The target was the group-specific protein from Bacillus.

Target sequence: MFKKIGVITLLFFLLSTNAFANTNKQIEVFDCKKEMVVQKQSLDAAIQKEAVQYAESITGPFKNLNVVPKDGHMIKIPLSKPVPITNQWLHTTIDEVLILLPLNEKPYIMLYDDENNPHFYYVKGDPKILLKQMNVKL

Starting nanobody, numbered sequentially rather than by an antibody scheme: EVQLVESGGGLVQPGRSLTLSCAASGFTLSNLFSGWYRQAPGKQRELVAAILGGSTYYADSVKGRFTISRDNAKNSIYLQMNSLRPEDTALYYCAALEFNPLLVYWGQGTQVTVSS

Here is the predicted structure of the unmutated complex.
Amino acid sequence: MFKKIGVITLLFFLLSTNAFANTNKQIEVFDCKKEMVVQKQSLDAAIQKEAVQYAESITGPFKNLNVVPKDGHMIKIPLSKPVPITNQWLHTTIDEVLILLPLNEKPYIMLYDDENNPHFYYVKGDPKILLKQMNVKL
Amino acid sequence: EVQLVESGGGLVQPGRSLTLSCAASGFTLSNLFSGWYRQAPGKQRELVAAILGGSTYYADSVKGRFTISRDNAKNSIYLQMNSLRPEDTALYYCAALEFNPLLVYWGQGTQVTVSS
């Protein structure tokens, strides 16, 4: 699902009205030190489920807007189905979860709301285990 | 033609002020993480100030002296730097992060030198 619209995107959107370009969604791993995506893979049901569990376990807002780690990883996990999230900070439907894994700091996530505004949160659990589960070279 | 272009750097005396400007072209800043980084000789690049939506961030070393702002109509961010110190001497970079796709945009940098 695309939340961003432009002239070229609008034409493409009209041509693909069955809204299902989800078959091409990929999980991406971004290396913050190299400033590039270093790994891509197909959607994985277990990884999506885990990402949703993090998004459902928000413990509080991330208030340090130094949101781009100097070192560490970011993992973009698209969701094959939109998921509603409702709590004291956020009332929206999400279609992806970004996991932010700074090298020496507590992990956090980013969720886009329905208006494409990003929101950053701490979560329960240990999202750093995703690096091992996905065999990301460290 | 995706660019971030900084301006406003220069040589100033301690205690004076400068305003840095950063104009984006080829993409829209309004909902992106954007901000100012600086790198002094021999040091790692550090985040100085950032803006995301309605929220701002400042490094402890500049809090109370520097102010970041965004003008969506001009697709630009600014850094007002007051009470400049020699320790603020650095190359200042504008940066923006697009989260989908995951891309970081960097400007070329503008030099700020604070010296007697």

None of these binders was made or tested, so all structures and binding effects are predictions.

The first mutant, Y58M+N100D, was likely an improvement. The starting nanobody had no reliable placement on the target, whereas this one settled with Asp100 of CDR3 forming a salt bridge to target Lys76, despite also lying against the like-charged target Glu96. Met58 in CDR2 made no consistent contact. The charge pair was thus the more plausible cause, though the substitutions were not separated. Both were kept, and this mutant became the incumbent, the best design so far.

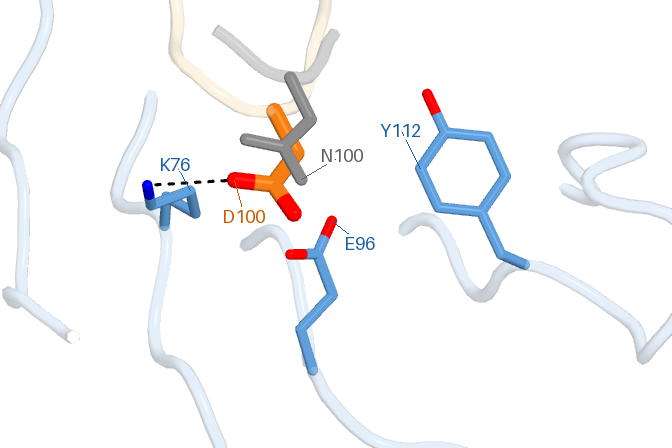
N100D, with the old side chain in gray, the new one in orange, and target Lys76, Glu96 and Tyr112 in blue. In every panel, a dashed line is a polar contact in that particular model; the text follows the consensus of the predictions, so the two can differ.

Y57S+P101V was predicted to be unfavorable for binding. In the incumbent, Tyr57 of CDR2 rested on target loop residues Leu65 and Asn66, while Pro101 of CDR3 grazed target Glu28 and Lys76. The mutant could not be placed with confidence. Serine removed a broad aromatic surface and valine relaxed a backbone constraint, so either could have been responsible.

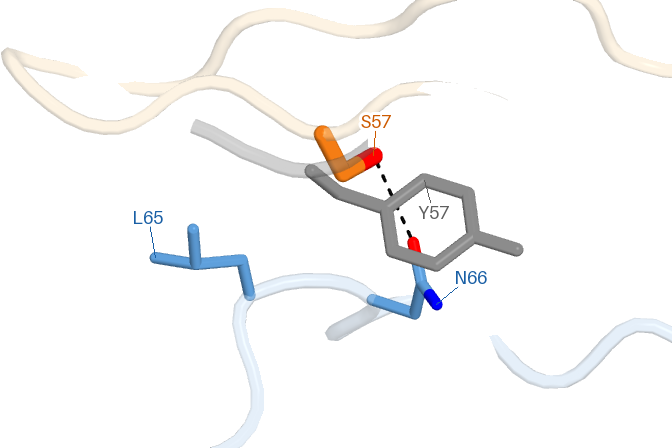
Y57S beside target Leu65 and Asn66.

After L102V+V104A, the binder showed a large loss in predicted affinity relative to the incumbent. Its Leu102 had lain against Phe30, Lys76 and Leu98 on the target's strands, with a backbone hydrogen bond to Glu28, and its Val104 had also covered Phe30. Shortening both side chains probably left this largely hydrophobic patch underfilled, and no clear binding mode remained.

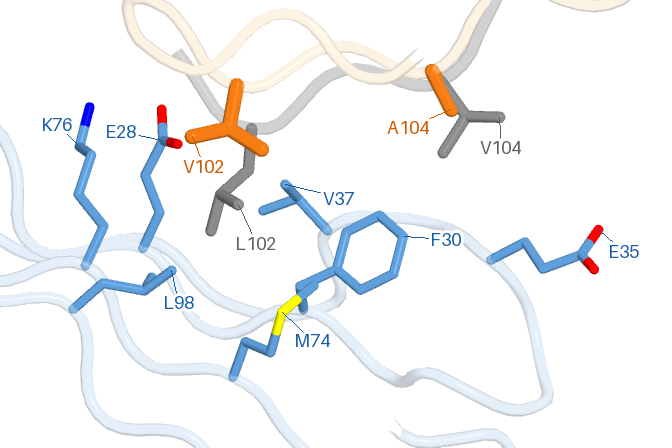
L102V+V104A overlaid on the incumbent's pose, near target Glu28, Phe30, Lys76 and Leu98.

As far as modelled binding went, F33I+D100G was detrimental. In CDR1, Phe33 had contacted target Val67 and Val68, whereas Ile33 met Val67 and Phe120. Gly100 gave up the salt bridge but made backbone hydrogen bonds to target Lys76 and Tyr112, and the backbone of binder Phe99 also bonded to Tyr112. These additions apparently fell short of the losses, which included the bond from binder Leu102 to target Glu28 and the packing of binder Trp106 against target Glu35.

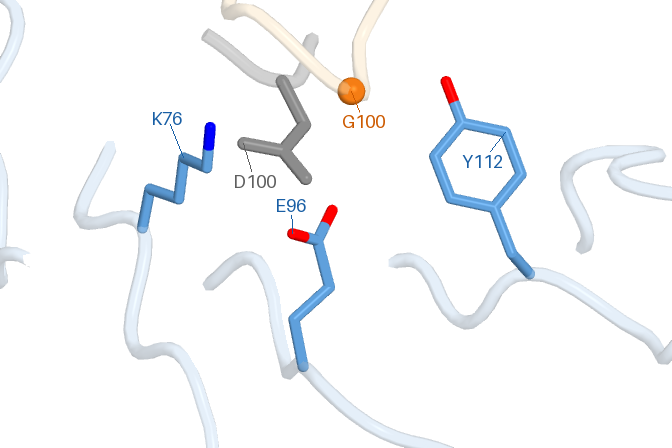
D100G with target Lys76, Glu96 and Tyr112.

With D100G alone, the binder was predicted to hold the target far less firmly than the incumbent. This time it found no dependable pose. Glycine removed the carboxylate that paired with target Lys76 and may also have loosened CDR3. The milder loss in the preceding mutant suggested that F33I had cushioned the change, without showing that it would help on its own.

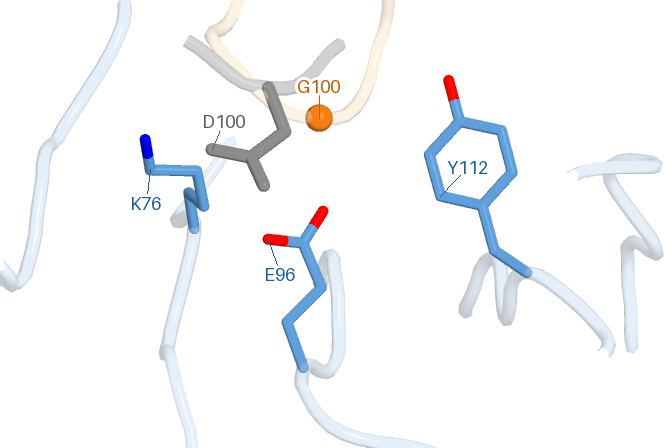
The single substitution D100G beside target Lys76, Glu96 and Tyr112.

Introduced into the incumbent, N31E was a major setback for computed binding. Asn31 of CDR1 had only brushed target Asn116 and Asn117, yet the mutant had no well-defined position on the target. Repulsion from the nearby target Glu115 was conceivable, but such light contacts did not explain the size of the loss.

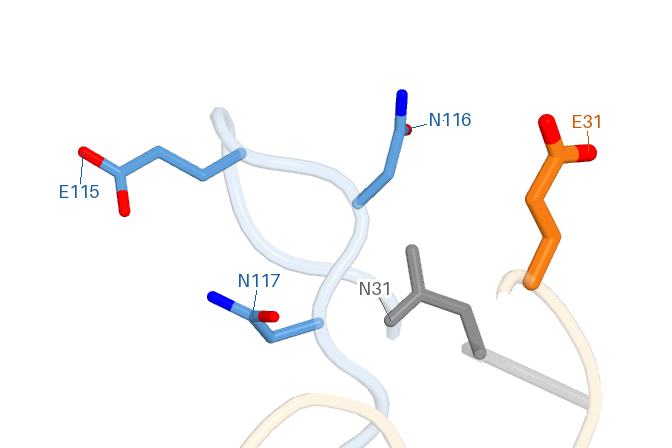
N31E near target Glu115, Asn116 and Asn117.

D100G+P101V was likely a severe setback. It removed both the salt bridge to target Lys76 and the adjacent proline, which had lightly touched target Glu28 and Lys76, and the placement became uncertain. Since D100G had already been very costly alone, this mutant said little about valine at position 101.

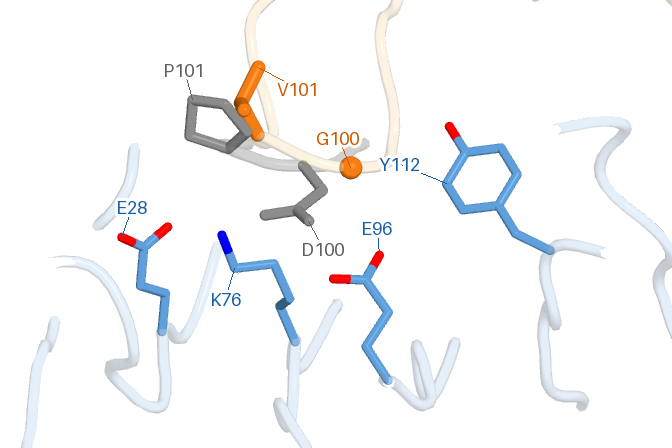
D100G+P101V with target Glu28, Lys76, Glu96 and Tyr112.

L52K+Y57D was computed to be unfavorable for binding. In CDR2, Leu52 had sat against target Pro118 and Phe120, and Tyr57 against target Leu65 and Asn66. No convincing complex emerged with charges at these positions. Charged groups shed water at a cost that mostly nonpolar partners cannot repay, which may have mattered at either site.

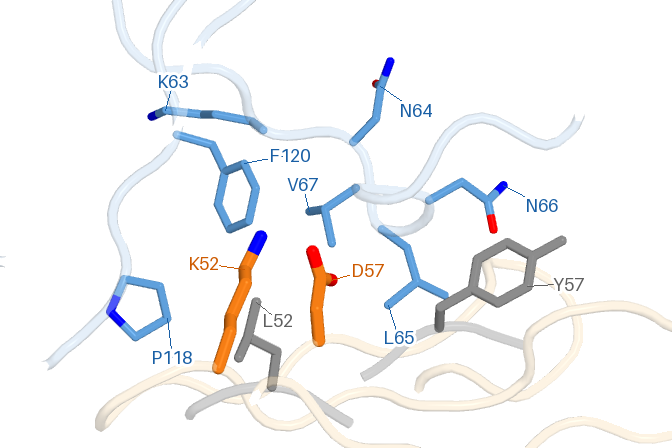
L52K+Y57D among target residues including Leu65, Asn66, Pro118 and Phe120.

After N31E+P101V, expected affinity fell far below the incumbent's. Both original residues had made only glancing contacts, binder Asn31 with target Asn116 and Asn117 and binder Pro101 with target Glu28 and Lys76, but the mutant lacked a reliable pose. N31E alone could account for that, so the proline's own role stayed unresolved.

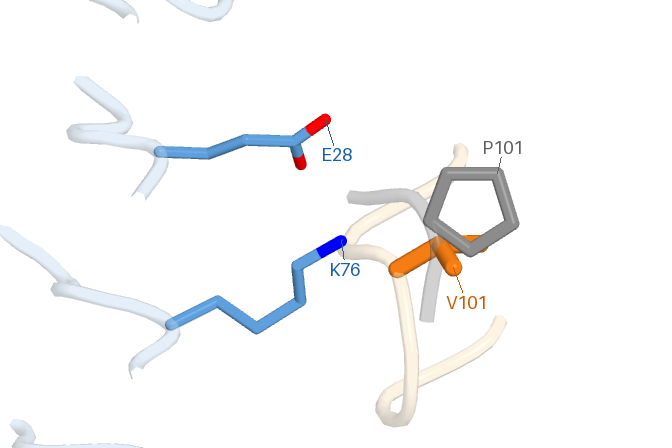
P101V overlaid on the incumbent's pose, beside target Glu28 and Lys76.

For predicted binding to the target, T56A+D100K was strongly detrimental. Thr56 of CDR2 had merely skimmed target Leu65, whereas binder Asp100 had paired with target Lys76. Lysine might have suited the neighboring target Glu96, but it also brought a positive charge toward Lys76, and the binder could no longer be positioned confidently. The charge reversal was the likelier cause, although T56A was not examined separately.

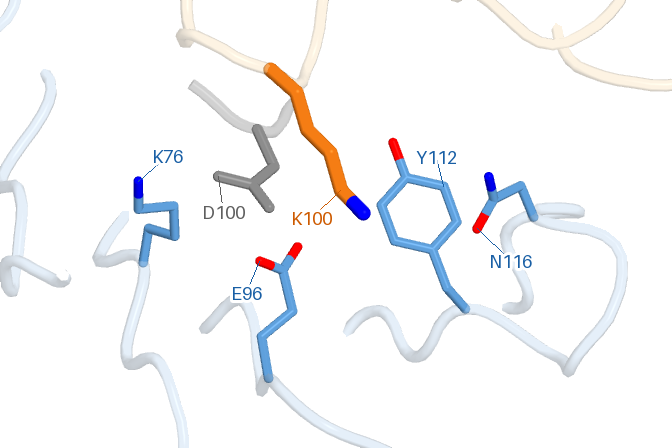
D100K superimposed on the incumbent's pose, with target Lys76, Glu96, Tyr112 and Asn116.

With N31L, the modelled binder held the target much less firmly. Leucine is uncharged and close to asparagine in size, yet it too left the pose unresolved, so charge repulsion could not explain both substitutions at this position. The faint contacts with target Asn116 and Asn117 offered little explanation; perhaps the amide of Asn31 helped to shape CDR1.

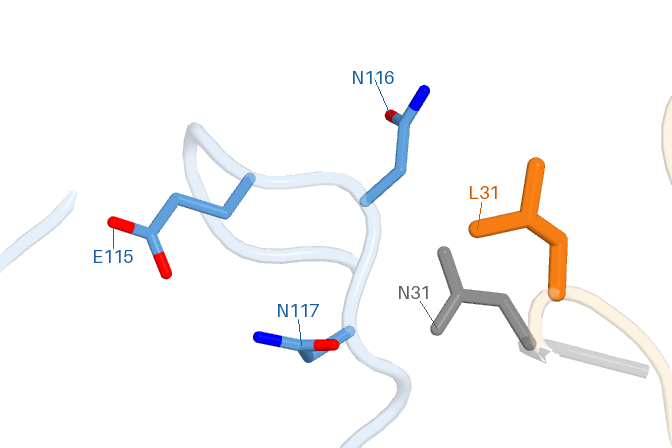
N31L laid onto the incumbent's pose, near target Glu115, Asn116 and Asn117.

Introduced together, N31H+D100Y amounted to a large setback for predicted binding. Histidine put a ring where binder Asn31 had grazed the target, and tyrosine replaced the small, charged partner of target Lys76 with a bulky neutral one. No trustworthy pose resulted. Both positions had already proved sensitive, so the loss could not be assigned to either.

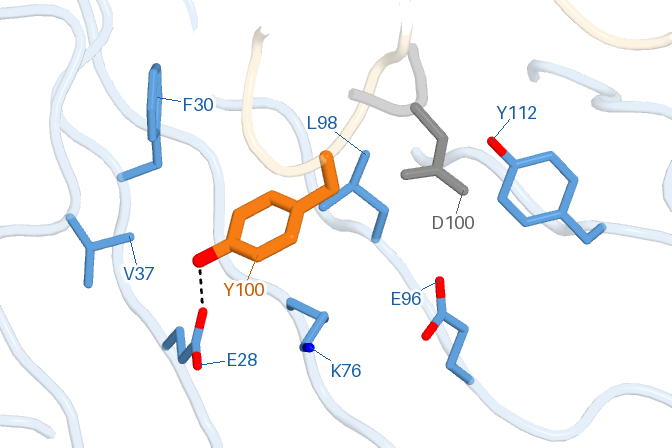
D100Y among target residues including Lys76, Glu96, Leu98 and Tyr112.

G53S was likely an improvement. Gly53 of CDR2 had made no lasting contact, while serine just reached target Pro118, which binder Leu52 already touched. The small side chain may have extended that patch or steadied the loop, since serine allows fewer backbone conformations than glycine. G53S joined Y58M+N100D in the new incumbent.

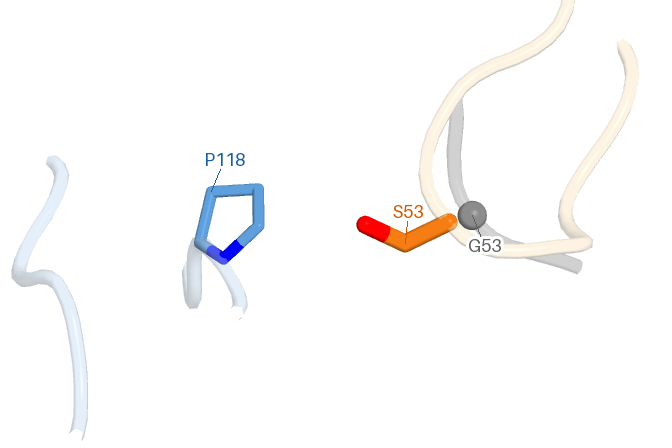
G53S beside target Pro118.

D100I+L102I was predicted to be highly unfavorable for binding. In the new incumbent, Leu102 contacted target Phe30, Met74, Lys76 and Leu98 and kept its backbone bond to Glu28. The mutant had no settled placement. Ile100 could not form the salt bridge, and Ile102, branching closer to the backbone than leucine, may have fitted poorly, though its separate effect was unknown.

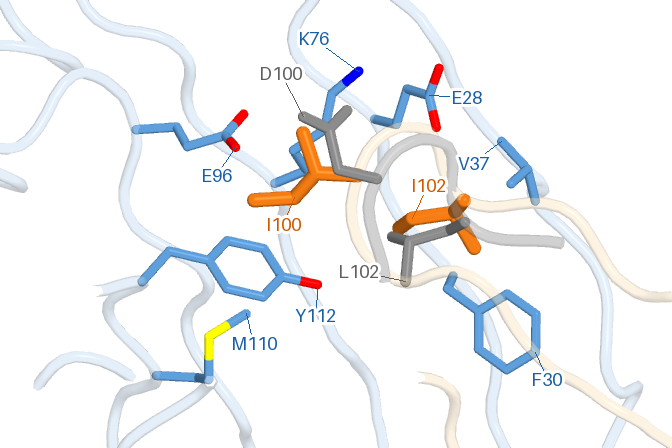
D100I+L102I with target residues including Glu28, Phe30, Lys76 and Glu96.

After L103R+V104R, the binder showed a large gain in predicted affinity over the incumbent. Its Val104 had lain against target Phe30 and Glu35. Arg104 kept both contacts and added a salt bridge to Glu35, while binder Leu102 gained packing against target Glu28. Arginine plausibly suited this spot because its hydrocarbon stem can rest on a ring while its charged tip meets a carboxylate. Position 103 had no steady contact before or after, which pointed toward V104R without isolating it. Both substitutions were carried forward.

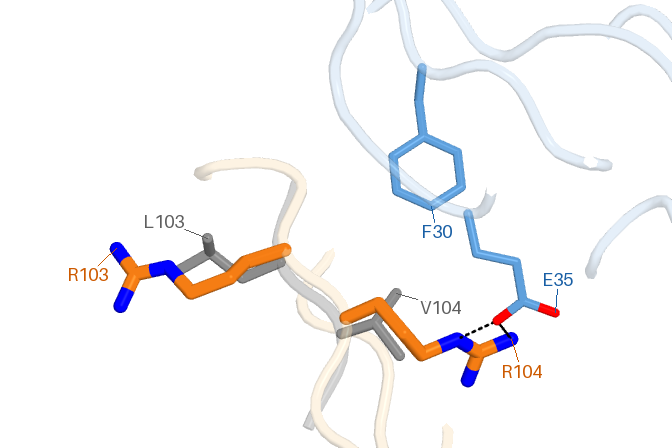
L103R+V104R with target Phe30 and Glu35.

As far as computed binding went, F99M was very detrimental. Phe99 of CDR3 had nestled among target Val68, Leu98, Met110 and Phe120. Methionine retained Leu98 and Met110, reached target Tyr112 and made a backbone hydrogen bond to target Lys76, but lost Val68 and Phe120. Elsewhere, binder Leu97 left target Phe30, and binder Asp100 stopped packing against Lys76. A new contact from binder Ser55 to target Leu65 did not compensate, nor did the separation of Asp100 from the like charge of target Glu96. The rigid ring probably helped to seat the whole loop.

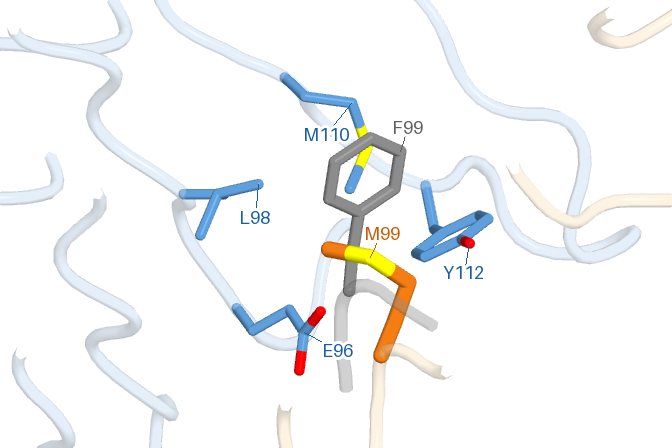
F99M, with the earlier binder laid onto the new pose, beside target Glu96, Leu98, Met110 and Tyr112.

With Y57L+L102F, the binder was expected to grip the target far less firmly. Its Leu57 still met target Leu65 but no longer Asn66. Its Phe102 kept leucine's packing partners and added target Val37 and Met74, yet lost the backbone bond to Glu28. Binder Phe99 also parted from target Phe120, and binder Arg104 from target Phe30. The larger ring may have gained its contacts by displacing its neighbors, although Y57L could have shared the blame.

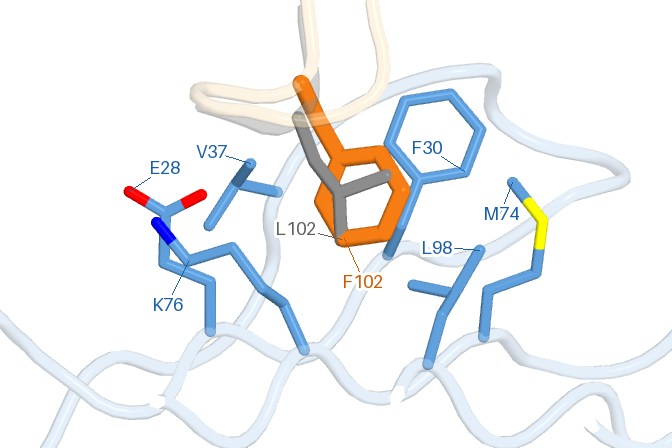
L102F among target Glu28, Phe30, Val37, Met74, Lys76 and Leu98.

The best design overall carried G53S+Y58M+N100D+L103R+V104R. It had a confidently modelled interface and was predicted to bind far better than the starting nanobody.

Final sequence: EVQLVESGGGLVQPGRSLTLSCAASGFTLSNLFSGWYRQAPGKQRELVAAILSGSTYMADSVKGRFTISRDNAKNSIYLQMNSLRPEDTALYYCAALEFDPLRRYWGQGTQVTVSS

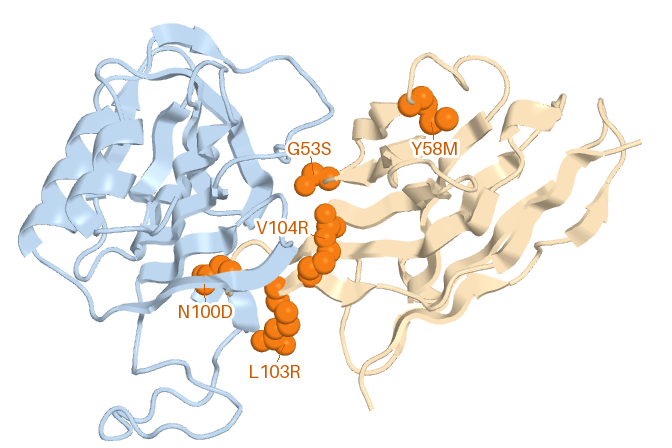
The whole final complex, with the target in pale blue, the binder in pale orange and side chains that differ from the start as orange spheres.

The predictions favored a CDR3 that laid hydrophobic side chains across the target's strands: Leu97 against target Phe30, Val68 and Met74, an aromatic Phe99 in the adjoining nonpolar patch, and Leu102 with its backbone bonded to target Glu28. Alongside these, they favored a small acidic residue at binder position 100 for target Lys76, and a long basic one at 104 for target Glu35, which also took a hydrogen bond from framework Trp106. The other binder loops completed the interface, with Phe33 on target Val67 and Val68, Leu52 and a small Ser53 at target Pro118, and an aromatic Tyr57 on target Leu65 and Asn66.

The predictions argued against replacing binder Asn31 despite its light contacts, removing the charge at 100, or giving up the ring at 99. On the evidence of paired substitutions only, they also disfavored charges at 52 and 57, smaller residues at 57, and reshaping Leu102. New contacts were favored when the existing packing, salt bridge and backbone hydrogen bond survived alongside them.